The target is 2-iminobutanoate/2-iminopropanoate deaminase.

Target sequence: MNEAIKTEKAPKAVGAYSQAIKAGGYLYTSGQIPIDPKTGVFVEGGVEAQTKQVMENLKQVIQEAGLDFDDVIKTTIYILDMGDFAAVNKVYEQYFTKTLPARSCVGVASLPKGALVEIELVASYQNK

Starting nanobody, numbered sequentially along the chain: DVQLVESGGGLVQAGGSLRLSCAASGFTFPEIQEYWGRQAPGKGREWVSGIWAQDGEPAYASSVKGRFTISRDNAKNTLYLQMNNLKPEDTALYYCARSVMIRRRVKTYWGQGTQVTVSS

A model of the two together, with the target as the first chain:
Amino acid sequence: MNEAIKTEKAPKAVGAYSQAIKAGGYLYTSGQIPIDPKTGVFVEGGVEAQTKQVMENLKQVIQEAGLDFDDVIKTTIYILDMGDFAAVNKVYEQYFTKTLPARSCVGVASLPKGALVEIELVASYQNK
Amino acid sequence: DVQLVESGGGLVQAGGSLRLSCAASGFTFPEIQEYWGRQAPGKGREWVSGIWAQDGEPAYASSVKGRFTISRDNAKNTLYLQMNNLKPEDTALYYCARSVMIRRRVKTYWGQGTQVTVSS
Repeated sequence: MNEAIKTEKAPKAVGAYSQAIKAGGYLYTSGQIPIDPKTGVFVEGGVEAQTKQVMENLKQVIQEAGLDFDDVIKTTIYILDMGDFAAVNKVYEQYFTKTLPARSCVGVASLPKGALVEIELVASYQNK
Repeated sequence: DVQLVESGGGLVQAGGSLRLSCAASGFTFPEIQEYWGRQAPGKGREWVSGIWAQDGEPAYASSVKGRFTISRDNAKNTLYLQMNNLKPEDTALYYCARSVMIRRRVKTYWGQGTQVTVSS
């Protein structure tokens, strides 16, 4: 039976999805957008501020699941404007200090709620 | 110039109802969320309820869910908060706010607020 992860320290799931699912030795997260879970609104600022909030939201979800960023094996980054890639990467890379996860980065036509960036990840329990 | 003007606050007994209004004008940038917040005496601001501009989806803080209903009238550019079954802990200055996107940066504008006082 798949285990759903739920934490109040990240934006609550408000639809037909979980913040993350643990299955088969892996954790699969929903994509995170830059909602501050304390305020319920987007962080002020631009894409760097949004990326930071997205990564902090992911941090809370994976910590609730007993993992950290060193356990992440795959990330997918959705960007509204690919011209923002360097700014997104500048923030994103600060969260990884060991083996870097596999990564996809794609430009999209739109993102939920008008976000500039959304990120999802897969993490492994293999080293736990 | 952008303006957000709240009205409809007042004194009400516990269990009562109030309907707040927030008239908006002067906004020309794409909206992200319109929302109500509140600030009780000696406490920080608390987000209460909002409507996402993209899909009109309402959201509520757990403390008010089931008692408060947020809505808007696009023709009047006005945001409402219907507050039912009011409790003394709902006493606060209620303000509306609007987050917008300006040159790919989020900026938030605030009204000055309307006082809601719930007596025991």

Every structure and outcome here is predicted by a model, and none was measured.

## Candidate 1: Phe29 and Glu34

What happens if the nanobody changes Phe29 to Tyr and Glu34 to Thr, two CDR1 positions with no lasting target contact? The pair is predicted to be harmless, scoring about level with the start. Neither new residue engages the target, and the starting design remains the reference.

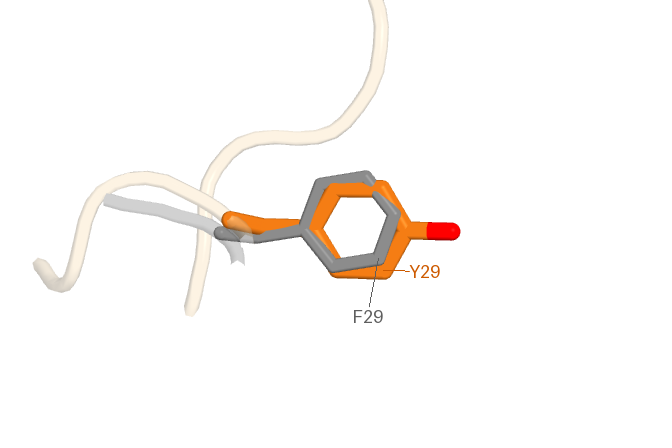
Phe29 to Tyr, old side chain gray and new orange, with no target residue (blue in other close-ups) near enough to draw. Each close-up shows one of several predicted models, with close polar atoms joined by dashes; only those that persist from model to model count as bonds in the text.

## Candidate 2: Arg104 and Thr108

In CDR3, Arg104 forms salt bridges with target Asp81 and Asp84, while Thr108 hydrogen-bonds to target Glu44. How do Arg104 to Lys and Thr108 to His fare?

The candidate scores above the reference and replaces it. Lys104 keeps the salt bridges, and His108 rests against target Val41 and Glu44 while bonding to the Phe42 backbone. The ring may fit this loop better, though neither change is tested alone.

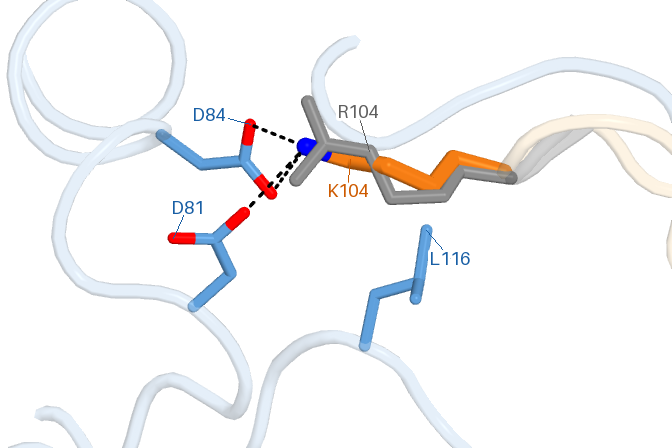
Arg104 to Lys, with target Asp81, Asp84 and Leu116.

## Candidate 3: Ile32 and Arg105

Ile32 in CDR1 touches target Phe42, and Arg105 in CDR3 touches target Gly45. What about Ile32 to Trp with Arg105 to Asn?

The calculation strongly disfavors them. Trp32 reaches target Phe42, Lys113 and Gly114, and Asn105 adds a hydrogen bond to the target's Gly46 backbone. These extra contacts do not explain the loss.

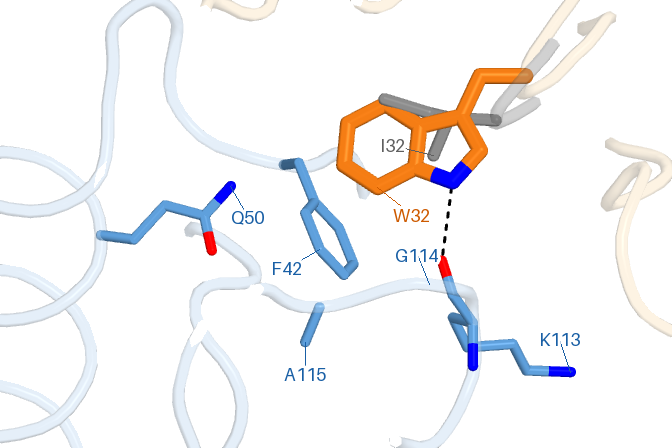
Ile32 to Trp, with target Phe42, Lys113 and Gly114.

## Candidate 4: Ile32 and Tyr35

What do Ile32 to Glu and Tyr35 to Leu do where CDR1 meets target Phe42 and Val41, respectively? The modelled interaction gets much weaker. Glu32 loses hold of the target, and Leu35 only grazes target Thr39 and Val41, probably leaving a hydrophobic patch poorly covered.

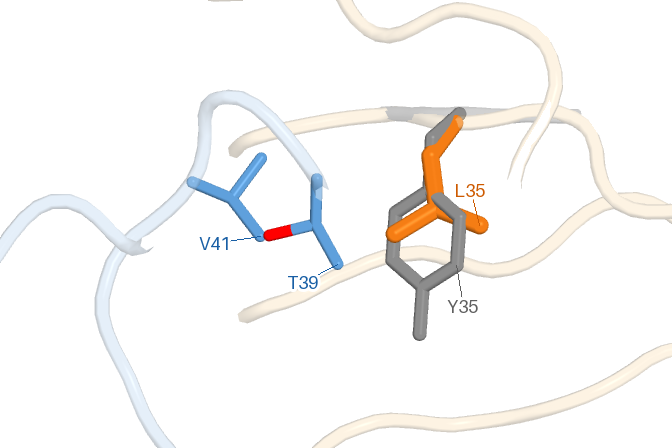
Tyr35 to Leu near target Thr39 and Val41, with the old binder overlaid on the new pose.

## Candidate 5: Gln54 and Val106

Gln54 in CDR2 lies against target Pro112 and Lys113, hydrogen-bonding to the backbone of Leu111 and Lys113. Val106 in CDR3 nestles against target Phe42, Val43 and Glu44, with a backbone bond to Gly45. What follows from Gln54 to Gly and Val106 to Thr?

The candidate scores far below the reference. Gly54 loses those contacts, while Thr106 keeps the backbone bond but trades its packing for a hydrogen bond to target Gln50. Either loss could matter.

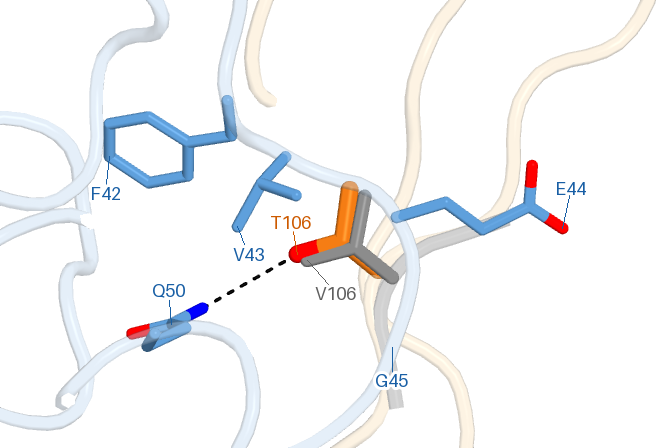
Val106 to Thr, with target Phe42 through Gly45 and Gln50.

## Candidate 6: Gln54 and Met101

Gln54 bonds to the target backbone, and Met101 in CDR3 touches target Leu116. How does the model judge Gln54 to Tyr with Met101 to Thr?

The pair is predicted to be harmful. Tyr54 still meets target Pro112 and Lys113 but makes no backbone bonds, and Thr101 appears too short to reach the target.

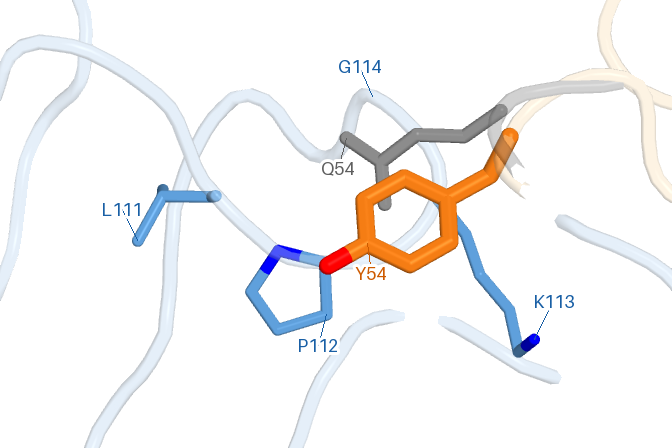
Gln54 to Tyr, with target Leu111 through Gly114.

## Candidate 7: Ile32 and Trp52

Ile32 leans on target Phe42, while Trp52 in CDR2 spans target Ile35, Phe42 and Lys113. What comes of Ile32 to Gln and Trp52 to His?

The result is far inferior by the score. Gln32 keeps target Phe42 and bonds to the backbone of Lys113 and Gly114, but His52 retains only target Lys113. New polar contacts seem not to repay the lost hydrophobic surface.

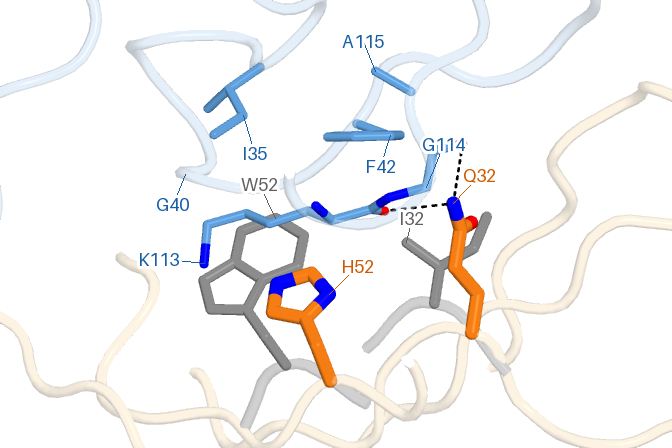
Trp52 to His and Ile32 to Gln, with target Ile35, Phe42, Lys113 and Gly114.

## Candidate 8: Trp52 and Gln54

Both of these CDR2 residues touch target Lys113, so what do Trp52 to Tyr and Gln54 to Asp do? The modelled interaction gets weaker. Asp54 gains a salt bridge to target Lys113 but loses Leu111 and Pro112, and Tyr52 loses target Ile35 and Phe42. The narrower footprint may be the cost.

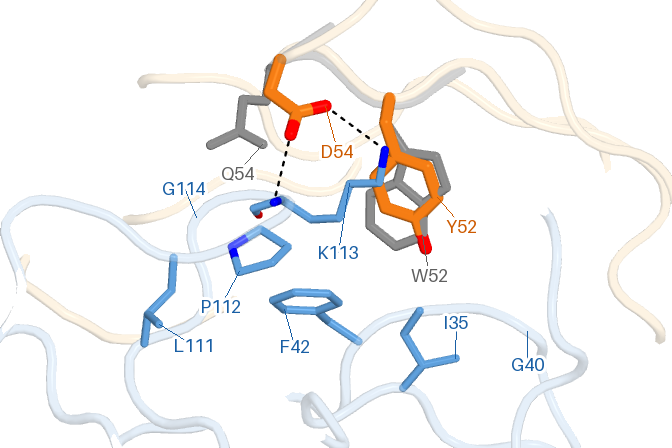
Trp52 to Tyr and Gln54 to Asp, with target Ile35, Phe42 and Leu111 through Gly114.

## Candidate 9: Lys104 and Val106

Lys104 pairs with target Asp81 and Asp84, and Val106 sits on the target's Phe42 loop. What about Lys104 to Glu with Val106 to Thr?

This is strongly disfavored by the calculation. Glu104 puts negative charge beside both aspartates, which probably repel it. Thr106 again bonds to target Gln50 and loses Phe42, so it may share the blame.

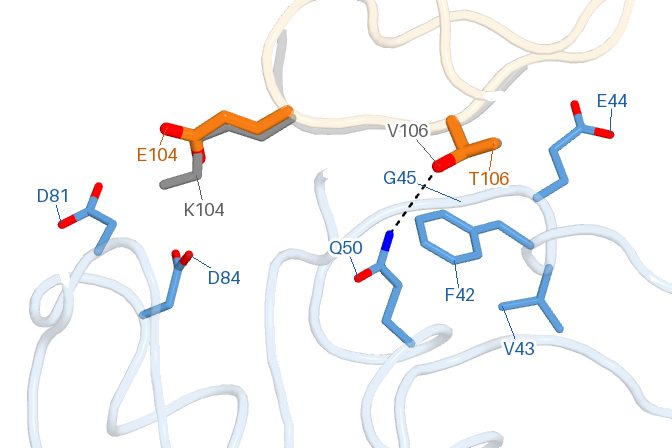
Val106 to Thr and Lys104 to Glu, with target Phe42, Gln50, Asp81 and Asp84.

## Candidate 10: Tyr35 and Val106

With Tyr35 on target Val41 and Val106 further along that loop, how do Tyr35 to Met and Val106 to His fare? They score far below the reference. Met35 keeps its contact. His106 retains target Phe42 and Gly45 and bonds to Gln50 and the Gly114 backbone, but loses Val43 and Glu44, suggesting a poorer fit.

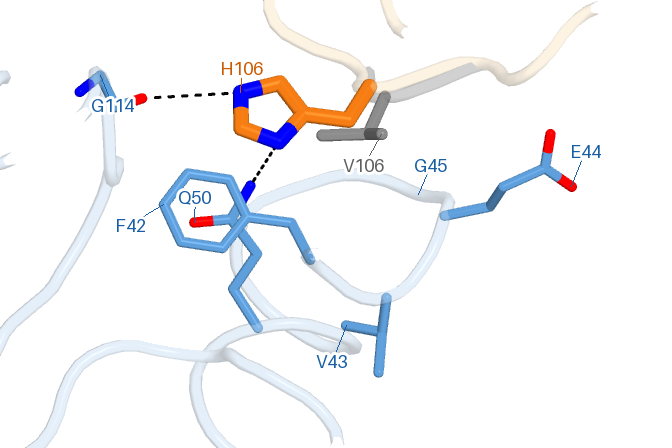
Val106 to His, with target Phe42 through Gly45, Gln50 and Gly114.

## Candidate 11: Glu31 and Gln33

In CDR1, Glu31 has no stable partner and Gln33 only brushes target Gly40 and Val41. What happens with Glu31 to Ile and Gln33 to Leu?

The modelled interaction gets stronger, making this the new reference. Ile31 stays out of contact, while Leu33 settles against target Val41. That hydrophobic match plausibly helps, even though framework Trp47 loses touch with target Thr39.

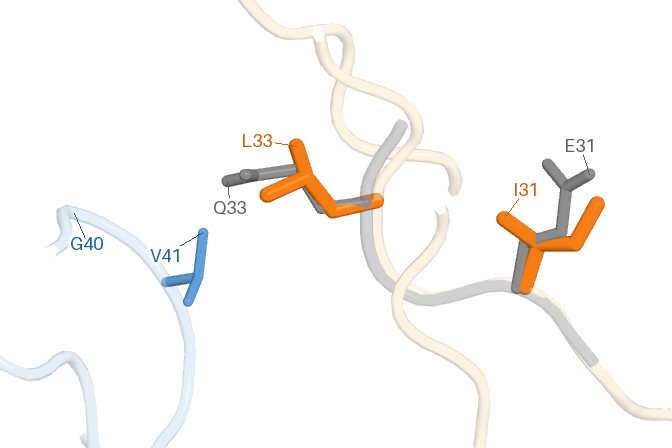
Gln33 to Leu and Glu31 to Ile, with target Gly40 and Val41.

## Candidate 12: Gln54 and Val106

Gln54 bonds to target Leu111 and Lys113, and Val106 now rests on target Phe42 and Glu44. What do Gln54 to Leu and Val106 to Gly bring?

They are predicted to be very harmful. Leu54 merely touches target Lys113, and Gly106 keeps only the backbone bond to target Gly45. The missing amide and valine side chain probably both count.

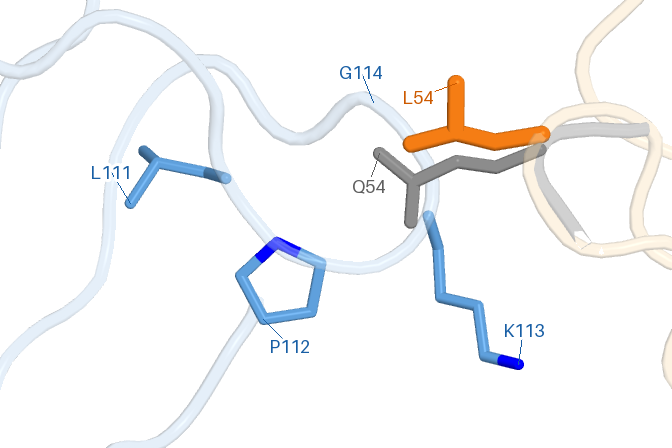
Gln54 to Leu, with target Leu111 through Gly114.

## Candidate 13: Glu57 and Val106

Glu57 in CDR2 forms a salt bridge with target Lys113, while Val106 sits by target Phe42 and Glu44. How about Glu57 to Phe with Val106 to Glu?

The candidate is far inferior by the score, and the binder shifts. Phe57 meets target Val14, Glu106 disengages, and binder Ile32, Tyr35 and Gln54 all lose contacts. A carboxylate may be unwelcome in valine's niche.

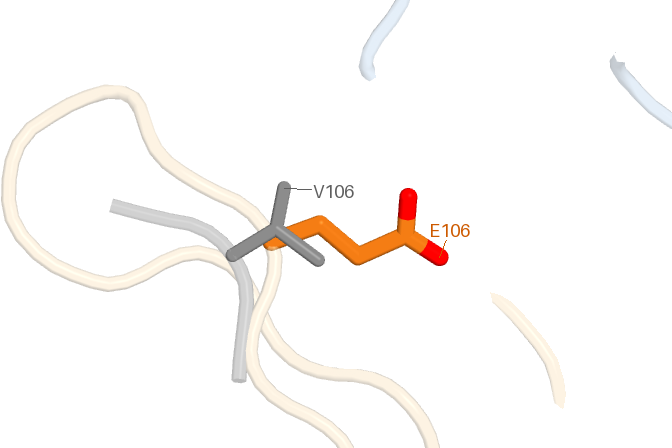
Val106 to Glu, with the old binder overlaid on the new pose and no target residue near enough to draw.

## Candidate 14: Ile32 and Asp55

Ile32 touches target Phe42, and Asp55 in CDR2 forms a salt bridge with target Lys113. What follows from Ile32 to Pro and Asp55 to Asn?

The modelled interaction gets much weaker. Pro32 only skims target Lys113, Asn55 disengages, and binder Met101 slips off target Leu116. Proline may distort CDR1 as well as giving up isoleucine's contact.

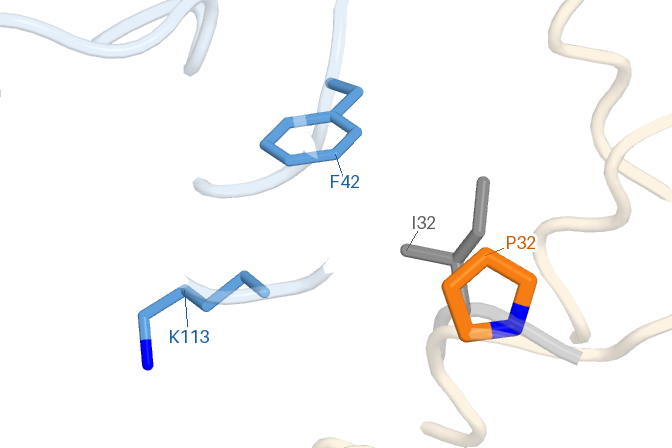
Ile32 to Pro, with target Phe42 and Lys113.

## Candidate 15: Asp55 and Pro58

Asp55 pairs with target Lys113, while nearby Pro58 makes no lasting contact. What follows from Asp55 to Leu and Pro58 to Ala?

The calculation favors this candidate, which becomes the reference. Neither new residue holds the target, so contacts do not explain the gain. The salt bridge seems dispensable, pointing to Pro32 as the likelier problem in candidate 14.

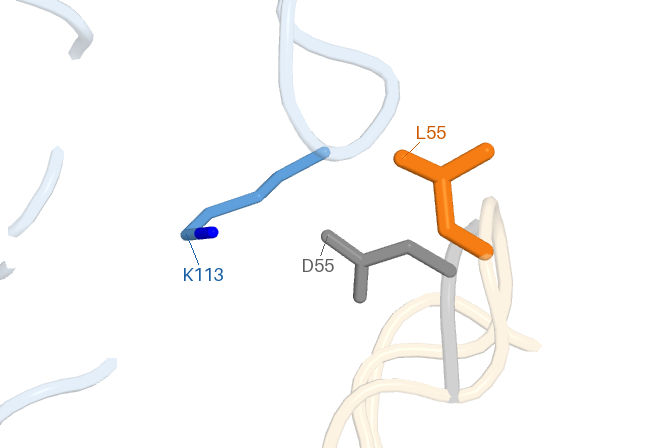
Asp55 to Leu, with target Lys113.

## Candidate 16: Tyr35 and Val106

Tyr35 covers target Val41, and Val106 covers target Phe42 and Glu44. How do Tyr35 to Phe and Val106 to Asp fare? They score far below the reference, and the model cannot place the binder reliably. Charge at 106 is the more drastic change and a plausible cause.

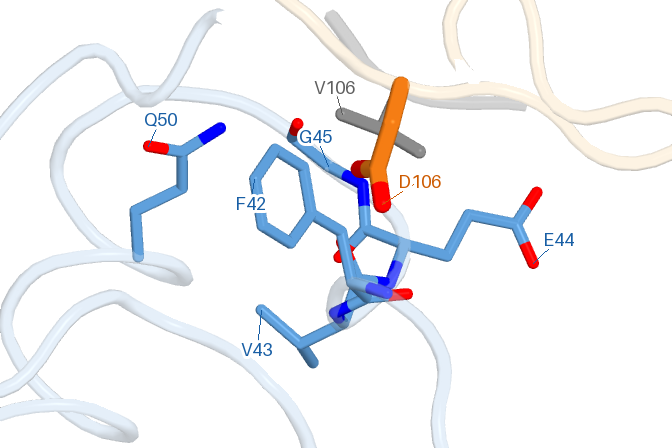
Val106 to Asp, overlaid on the earlier design's pose, with target Phe42 through Gly45 and Gln50.

## Candidate 17: Lys104 and Val106

What about Lys104 to Asn, facing the target's aspartates, with Val106 to Arg, on its Phe42 loop? The pair is predicted to be very harmful, and no trustworthy arrangement emerges. Asparagine cannot form salt bridges, and arginine is probably too large and polar for valine's place.

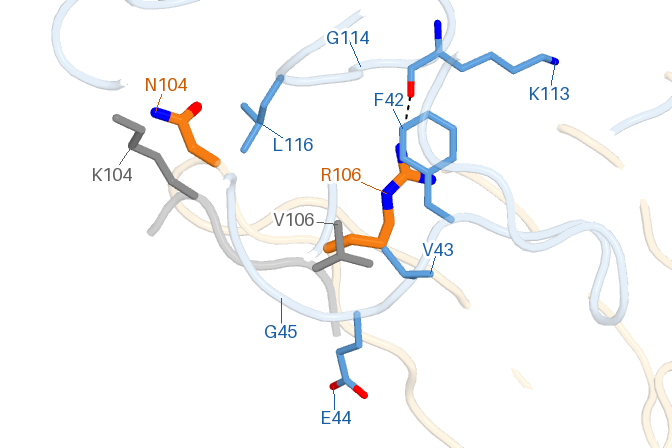
Val106 to Arg and Lys104 to Asn, with target Phe42 through Gly45, Lys113 and Leu116.

## Candidate 18: Trp52 and His108

Trp52 now touches target Ile35 and Lys113, while His108 touches target Val41 and bonds to the Phe42 backbone. What do Trp52 to Val and His108 to Met do? The calculation strongly disfavors them and leaves the binder's position uncertain. Removing both rings may take away too much contact surface.

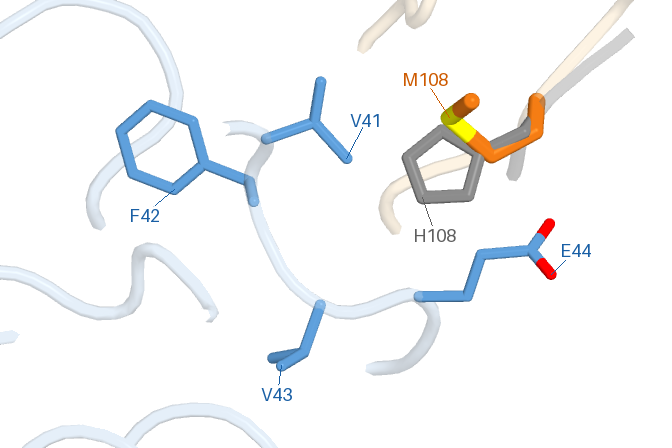
His108 to Met, with target Val41 through Glu44.

## What the predictions favor

The best design is candidate 15, which scores far above the start and has a confidently predicted interface. It carries Glu31 to Ile, Gln33 to Leu, Asp55 to Leu, Pro58 to Ala, Arg104 to Lys and Thr108 to His.

Final sequence: DVQLVESGGGLVQAGGSLRLSCAASGFTFPIILEYWGRQAPGKGREWVSGIWAQLGEAAYASSVKGRFTISRDNAKNTLYLQMNNLKPEDTALYYCARSVMIRKRVKHYWGQGTQVTVSS

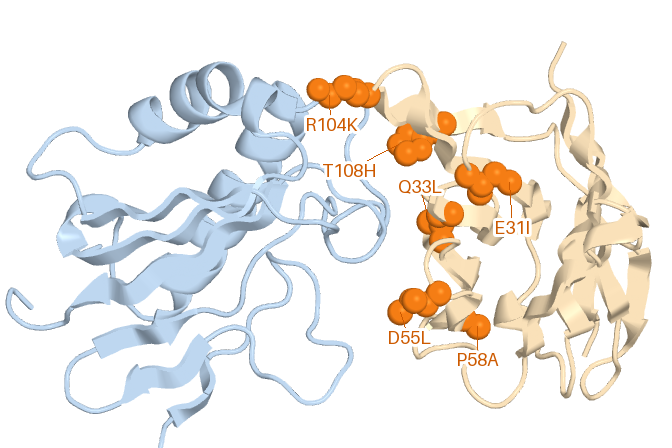
The final complex, target pale blue and binder pale orange, with side chains that differ from the start as orange spheres.

Because changes came in pairs, preferences at single positions are inferences. Along the target loop from Val41 to Gly45, the predictions favor hydrophobic cover from binder Ile32, Leu33, Tyr35 and Val106, with His108 bonding to the backbone. Around target Lys113, they favor a large aromatic at binder position 52 and glutamine's backbone-bonding amide at 54, with Glu57 supplying a salt bridge. Binder Met101 reaches target Leu116, and a positive charge at 104 suits target Asp81 and Asp84.

The predictions argue against shrinking binder Trp52, removing the positive charge at 104, or trading hydrophobic fit for extra hydrogen bonds. Above all, they favor keeping the branched, nonpolar Ile32 and Val106: every candidate that replaces either scores far below its reference.